Biochemist: The target is a putative nucleic acid-binding protein containing a PIN domain: MRVLLDTNVVLDLLLDREPFSELAQAIFLTVESKQIQGFLCPTTLTTLYYLLSKHLNKKQCNQTMENLLALFEISTLTKSVLIDSVRSVGSDFEDSVIYTSAKHTKIDVIVTRDKTGFKNSAIKVMSPQDFLIFMDAN

The starting nanobody is: QLQLVESGGGLVQAGGSMRLSCAASRNVRYPRMGWHRQAPGKQRELVAKIIFAIPHYADSVKGRFTISRDNTKNTVYLQMNSLKVEDTAVYYCAAYNVKKRVWYWGQGTQVTVSS

Predicted complex (target, then binder):
Amino acid sequence: MRVLLDTNVVLDLLLDREPFSELAQAIFLTVESKQIQGFLCPTTLTTLYYLLSKHLNKKQCNQTMENLLALFEISTLTKSVLIDSVRSVGSDFEDSVIYTSAKHTKIDVIVTRDKTGFKNSAIKVMSPQDFLIFMDAN
Amino acid sequence: QLQLVESGGGLVQAGGSMRLSCAASRNVRYPRMGWHRQAPGKQRELVAKIIFAIPHYADSVKGRFTISRDNTKNTVYLQMNSLKVEDTAVYYCAAYNVKKRVWYWGQGTQVTVSS
């Protein structure tokens, strides 16, 4: 099963944002144990680096990116994806890029705390908690 | 299954430095490990934890303590500088088991900071 995590789910773990960080940690365990194939959009990595750099030095930021790249696959981000993203009707361009990248990567599930950025999605969208309940049932 | 063994505690004068080590019995490539402490008559409190390569610190130790990890040795370290009498406590290594939603704890090591 091919699963994409949105930026905030990754931030919940990396910044230890309560009460969500334990849910995010459990999802990362499913990726590490290879129960799922985990994906990040390239824009998620650039956003993470920017946000982390406000609190961490360059070495820590670089090591965090290396750890994420060792754990996750990267969803496709091409000119074609970006063109489709611009032409999509949505409330947020970054969310449109993530969604279109996920479509081009044949993602089965997008995990996000905020489903409003992905309403009318052809891809299944789950909260972190709903995703973990789904994984336990299966 | 997971066992945690602390070392490096002892007596130190205020302003001094000390390094604690925590050896894990198996690979700790993931996720949340850290250090907590308990002073006499107080509740156990978080001192520092590391999530991947990202350290998190209690406000009382920021700038003085550094947590690091060596995955090749399955070991987590706490470098403690500019120690204060208030840092006197039993220091526990901890690892969070996500599946059981419980912390695994080491036996603790005493750190005593004299004035």

Structural biologist: All the structures and binding outcomes here are computed predictions, with no assay behind them.

Biochemist: Is there any binding benefit from R29H with R32H?

Structural biologist: No predicted benefit or harm, so the starting design remains our template. These CDR1 mutations give up salt bridges to target Glu32 and Asp16, though binder His32 still hydrogen-bonds to target Gln25. Both bridges seem dispensable.

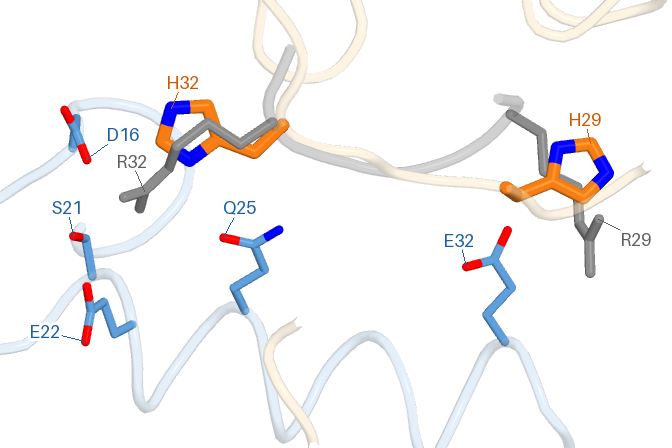
R29H and R32H, with old side chains gray and new ones orange, near target Asp16, Gln25 and Glu32 in blue. Here and below, any dashes link polar atoms that lie close in one sampled model; the description keeps to bonds found in a majority of the models.

Biochemist: Does P31L with I51F help or hurt?

Structural biologist: It helps greatly in the prediction and becomes the template. In CDR2, Ile51 lies against target Leu13 and Asp16, whereas Phe51 reaches Leu13, Leu14 and Phe28. The larger ring probably suits that hydrophobic patch. Binder Leu31 only grazes the target, but the mutations arrive together, so neither gets sole credit.

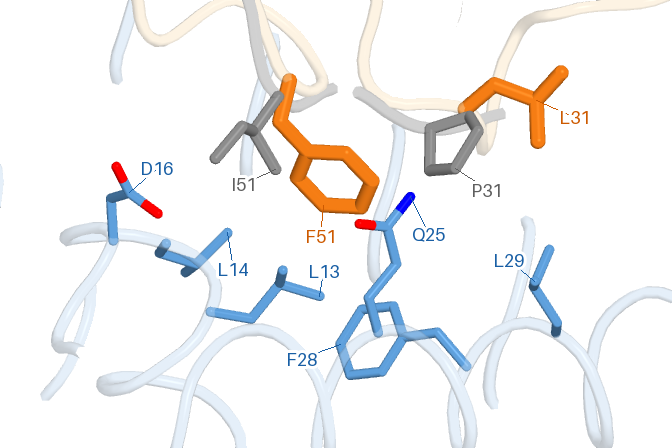
P31L and I51F near target Leu13, Leu14, Gln25 and Phe28.

Biochemist: Does F51I with P55T impair binding?

Structural biologist: Yes, predicted binding is impaired. Binder Ile51 keeps target Leu13 but loses Leu14 and Phe28. Binder position 55 is marginal with either side chain, so the missing ring is the likelier cause.

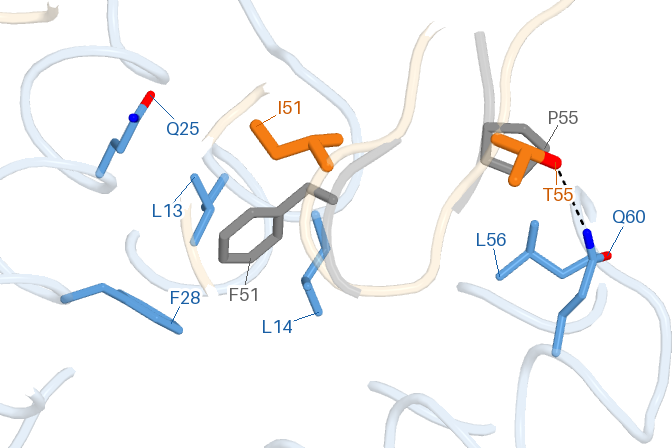
F51I and P55T near target Leu13, Leu14, Phe28 and Gln60.

Biochemist: Would F51I with V98I make a stronger or weaker candidate?

Structural biologist: Weaker, the prediction suggests. Binder Ile51 again loses target Leu14 and Phe28. In CDR3, Ile98 keeps target Glu22, Ala26 and Leu29 but drops Gln25. The shared mutation again points to the ring.

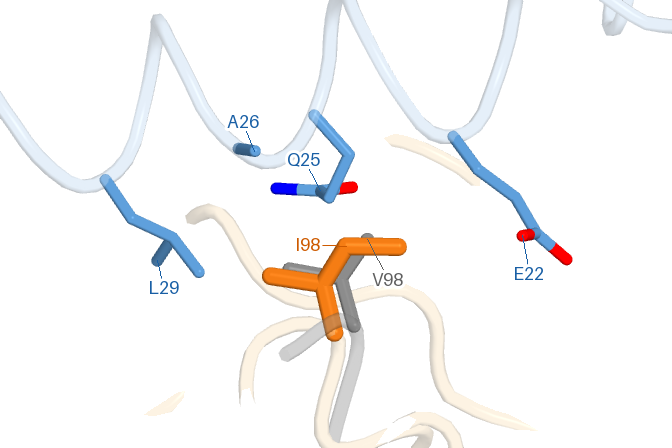
V98I near target Glu22, Gln25, Ala26 and Leu29.

Biochemist: How would binding shift with R32K and R101E?

Structural biologist: It isn't expected to shift, and the template stays. Binder Lys32 keeps the salt bridge to target Asp16 and adds one to Glu18, while R101E removes one to target Glu22. These changes may cancel, or both may matter little.

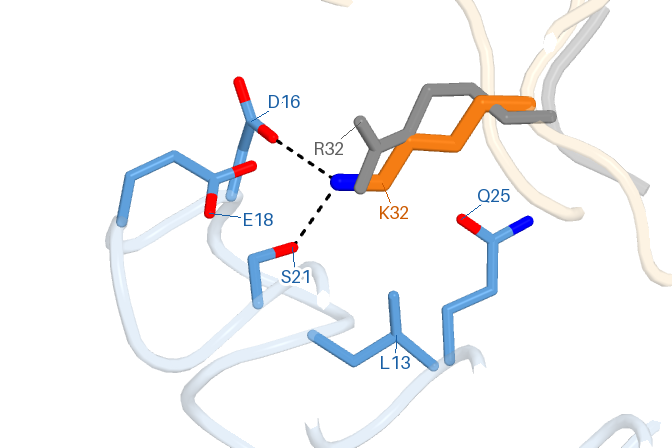
R32K near target Asp16, Glu18, Ser21 and Gln25.

Biochemist: Any benefit from K49H with I54L?

Structural biologist: None, it's a large predicted liability. Binder His49 still touches target Asp16 but loses lysine's salt bridge, plausibly because histidine is shorter and mostly neutral. Binder Leu54 keeps isoleucine's contacts with target Leu14, Leu52 and Leu56, though its different shape could matter too.

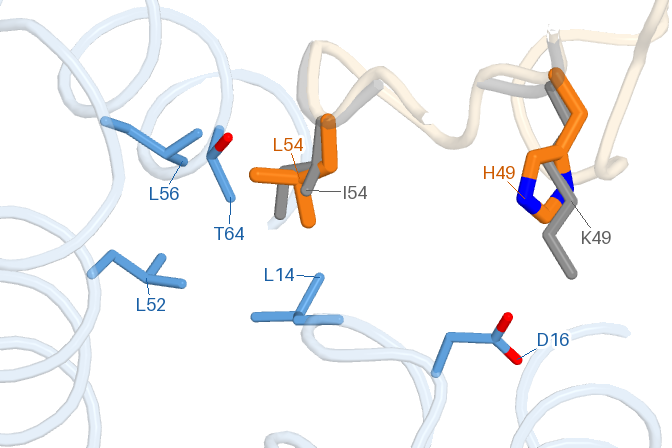
K49H and I54L near target Leu14, Asp16, Leu52 and Leu56.

Biochemist: Does R32T with Y96R help or hurt?

Structural biologist: It helps predicted binding, and both mutations join the template. In CDR3, Arg96 replaces tyrosine's hydrogen bond and packing against target Glu22 with a salt bridge. Binder Thr32 gives up target Asp16 and Ser21 for a hydrogen bond to Gln25. The new charge pair may be worth more than the old.

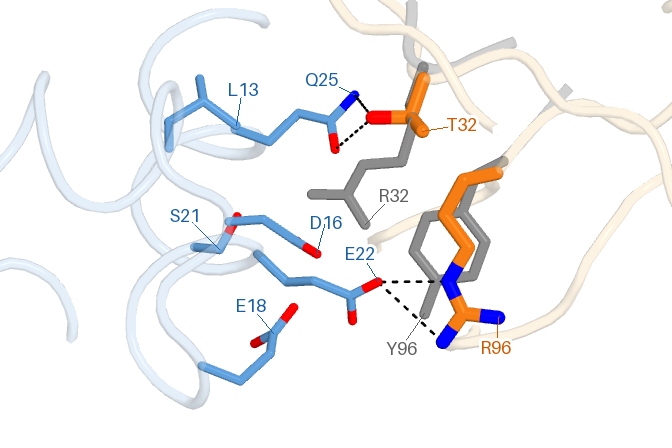
R32T and Y96R near target Asp16, Ser21, Glu22 and Gln25.

Biochemist: Is binding impaired by F52I with A53L?

Structural biologist: Yes, severely, as modelled. Binder Phe52 rests against target Leu14, Phe28, Asn67 and Leu68, and isoleucine retains only Asn67. Binder Leu53 keeps alanine's contacts with target Gln60 and Gln63, so lost hydrophobic packing is the more evident explanation.

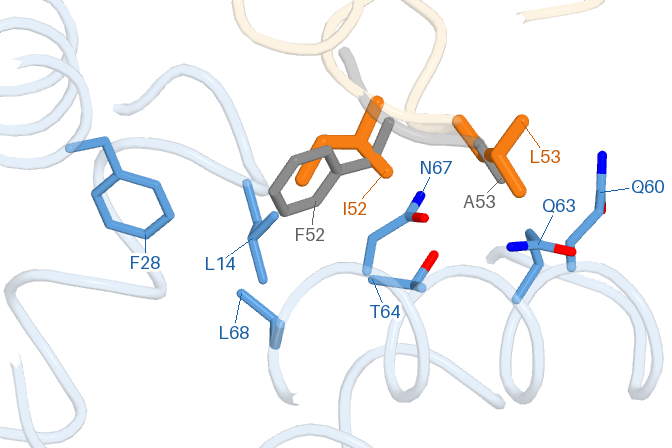
F52I and A53L near target Leu14, Phe28, Gln63 and Asn67.

Biochemist: Would a candidate with Y30L and R96H be stronger or weaker?

Structural biologist: Far weaker, by prediction. Binder His96 only brushes target Glu22, losing the salt bridge. Binder Leu30 keeps tyrosine's contacts and adds target Leu29, so suspicion falls mainly on the lost charge.

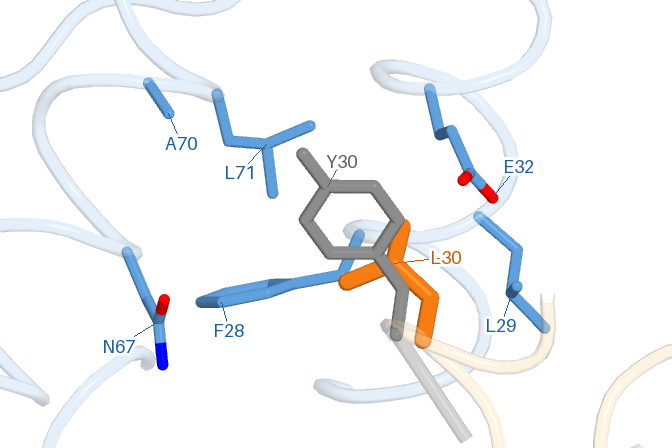
Y30L near target Leu29, Glu32 and Leu71.

Biochemist: How would binding shift with A53L and P55A?

Structural biologist: It is expected to weaken sharply. Binder Ala53 fits against target Gln60 and Gln63, but leucine just skims Gln63, and Ala55 loses proline's faint contacts. Binder Phe52 also loses target Phe28 and Leu68. Added bulk or the loss of proline's rigidity may unsettle the loop.

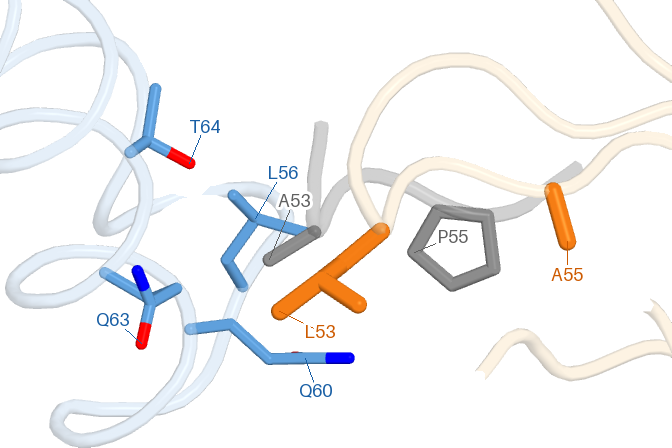
A53L and P55A near target Leu56, Gln60 and Gln63.

Biochemist: Is anything gained from K49Y with I54Q?

Structural biologist: Nothing, predicted binding is far worse. This candidate has no reliable placement, so its contacts are unknown. The mutations remove the charge that pairs with target Asp16 and put a polar group where isoleucine meets the target's leucines. Either could be costly.

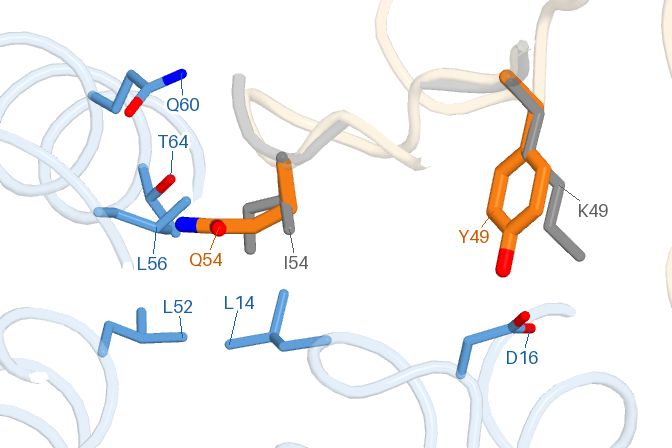
K49Y and I54Q, laid onto the template's pose, near target Leu14, Asp16, Leu52 and Leu56.

Biochemist: Does K49R with F51I help or hurt?

Structural biologist: It hurts badly in the prediction. Binder Arg49 keeps the bridge to target Asp16 and adds Glu18, but Ile51 loses target Leu14, Gln25 and Phe28. Extra charge pairing apparently cannot replace the ring, and arginine may carry its own cost.

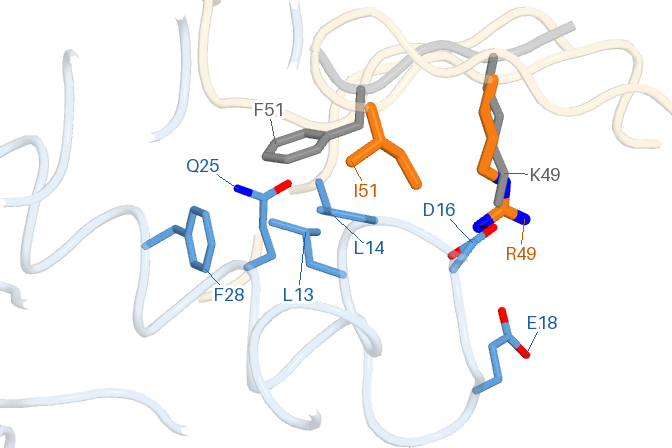
K49R and F51I near target Leu14, Asp16, Glu18 and Phe28.

Biochemist: Does Y30N with A53Y impair binding?

Structural biologist: Yes, computed binding is weaker, and the pose shifts. Binder Asn30 touches target Leu29 in place of Gln25, Glu32 and Leu71, while Tyr53 moves from target Gln60 and Gln63 to Asn67. Binder Phe51 and Phe52 both leave target Leu14. With so much moving, the contacts single out no cause.

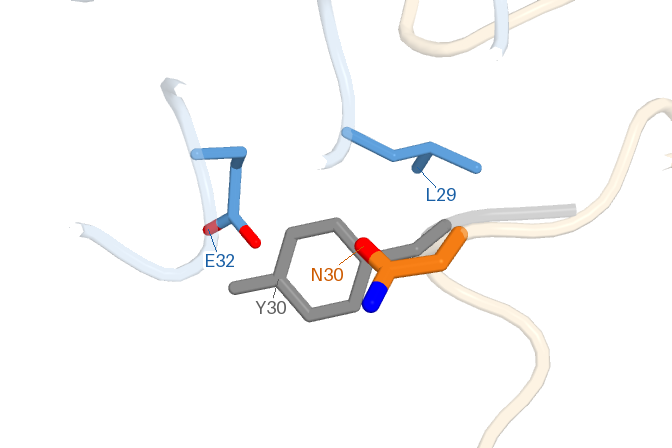
Y30N near target Leu29 and Glu32, with the old binder laid onto the new pose.

Biochemist: Would T32E with R96I be stronger or weaker?

Structural biologist: Much weaker, the prediction suggests, with no trustworthy pose. Binder Ile96 cannot form arginine's salt bridge to target Glu22. T32E replaces a hydrogen-bond partner of target Gln25 with a negative charge, which nearby acidic target residues may repel.

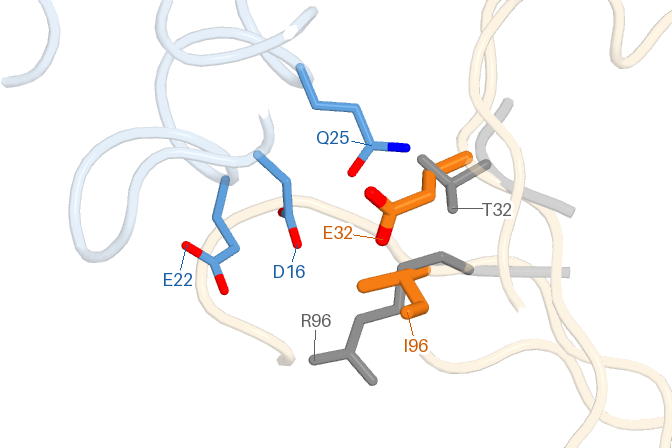
T32E and R96I with target Asp16, Glu22 and Gln25.

Biochemist: How would binding respond to F52Y with I54A?

Structural biologist: It is expected to fall steeply, and again the placement is too uncertain to read. Binder Tyr52 may push a hydroxyl into a largely hydrophobic site, while Ala54 may be too small to reach the target's leucines.

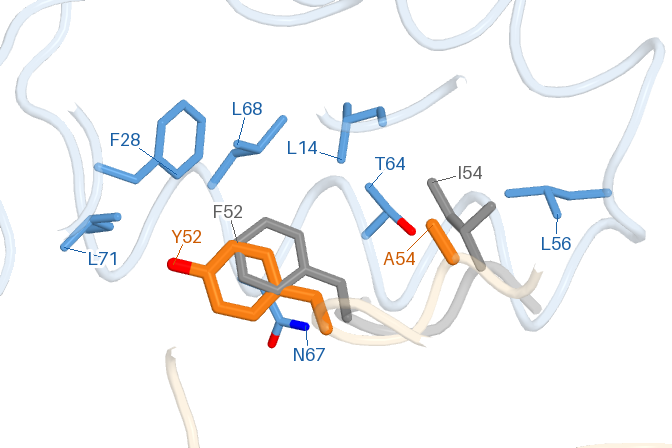
F52Y and I54A with target Leu14, Phe28, Leu56 and Leu68.

Biochemist: Any benefit from H56Y with R101K?

Structural biologist: Neither benefit nor harm is predicted, so the template stands. Binder Tyr56 still lies against target Asp16 and adds a hydrogen bond to the Leu14 backbone, without evident reward. Binder position 101 hardly reaches target Glu22 either way.

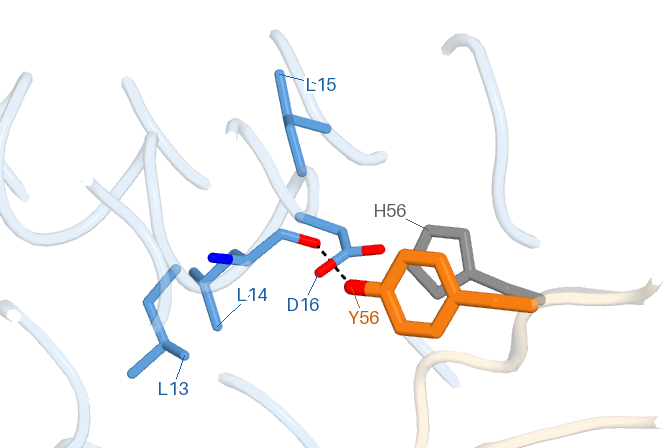
H56Y near target Leu14, Leu15 and Asp16.

Biochemist: Does Y30R with K99R help or hurt?

Structural biologist: It helps predicted binding, and both are kept. Binder Arg30 trades tyrosine's contacts for packing against target Leu29 and a salt bridge to Glu32. Binder Arg99 meets target Ala26, where lysine has no steady contact. The pose shifts, so binder Arg29 also pairs with target Glu32, and binder Phe51 and Phe52 leave target Leu14 for Leu29. Better charge matching may contribute, but neither mutation is isolated.

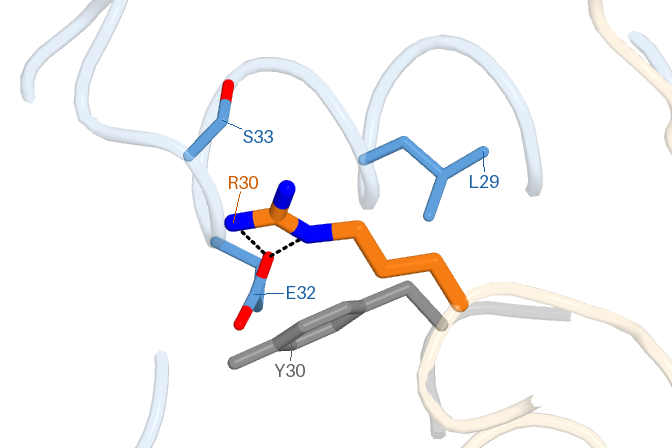
Y30R near target Leu29, Glu32 and Ser33, with the old binder laid onto the new pose.

Biochemist: Which design is best overall?

Structural biologist: That one, carrying Y30R, P31L, R32T, I51F, Y96R and K99R. Its interface is confidently modelled, and its predicted binding is far better than the starting design's: QLQLVESGGGLVQAGGSMRLSCAASRNVRRLTMGWHRQAPGKQRELVAKIFFAIPHYADSVKGRFTISRDNTKNTVYLQMNSLKVEDTAVYYCAARNVRKRVWYWGQGTQVTVSS

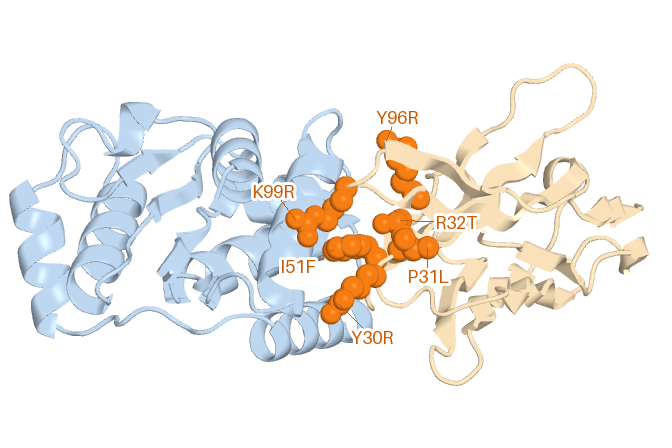
The final complex, with the target pale blue, the binder pale orange and the mutated side chains as orange spheres.

Biochemist: What does this target want from a binder?

Structural biologist: The predictions favor a hydrophobic CDR2 flanked by positive charges. Binder Phe51 covers target Leu13, Gln25, Phe28 and Leu29, Phe52 meets target Leu29 and Glu32, and Ile54 lies against target Leu13 and Leu14. Around them, binder Lys49 pairs with target Asp16, Arg96 with target Glu22, and Arg29 and Arg30 with target Glu32. Binder positions 32, 56 and 101 tolerate some variety.

The predictions disfavor replacing either phenylalanine, Lys49 or Arg96 in the binder, and caution against a small or polar residue at 54, bulk at 53 or an acid at 32. Because the mutations come in pairs, each single-position preference remains an inference.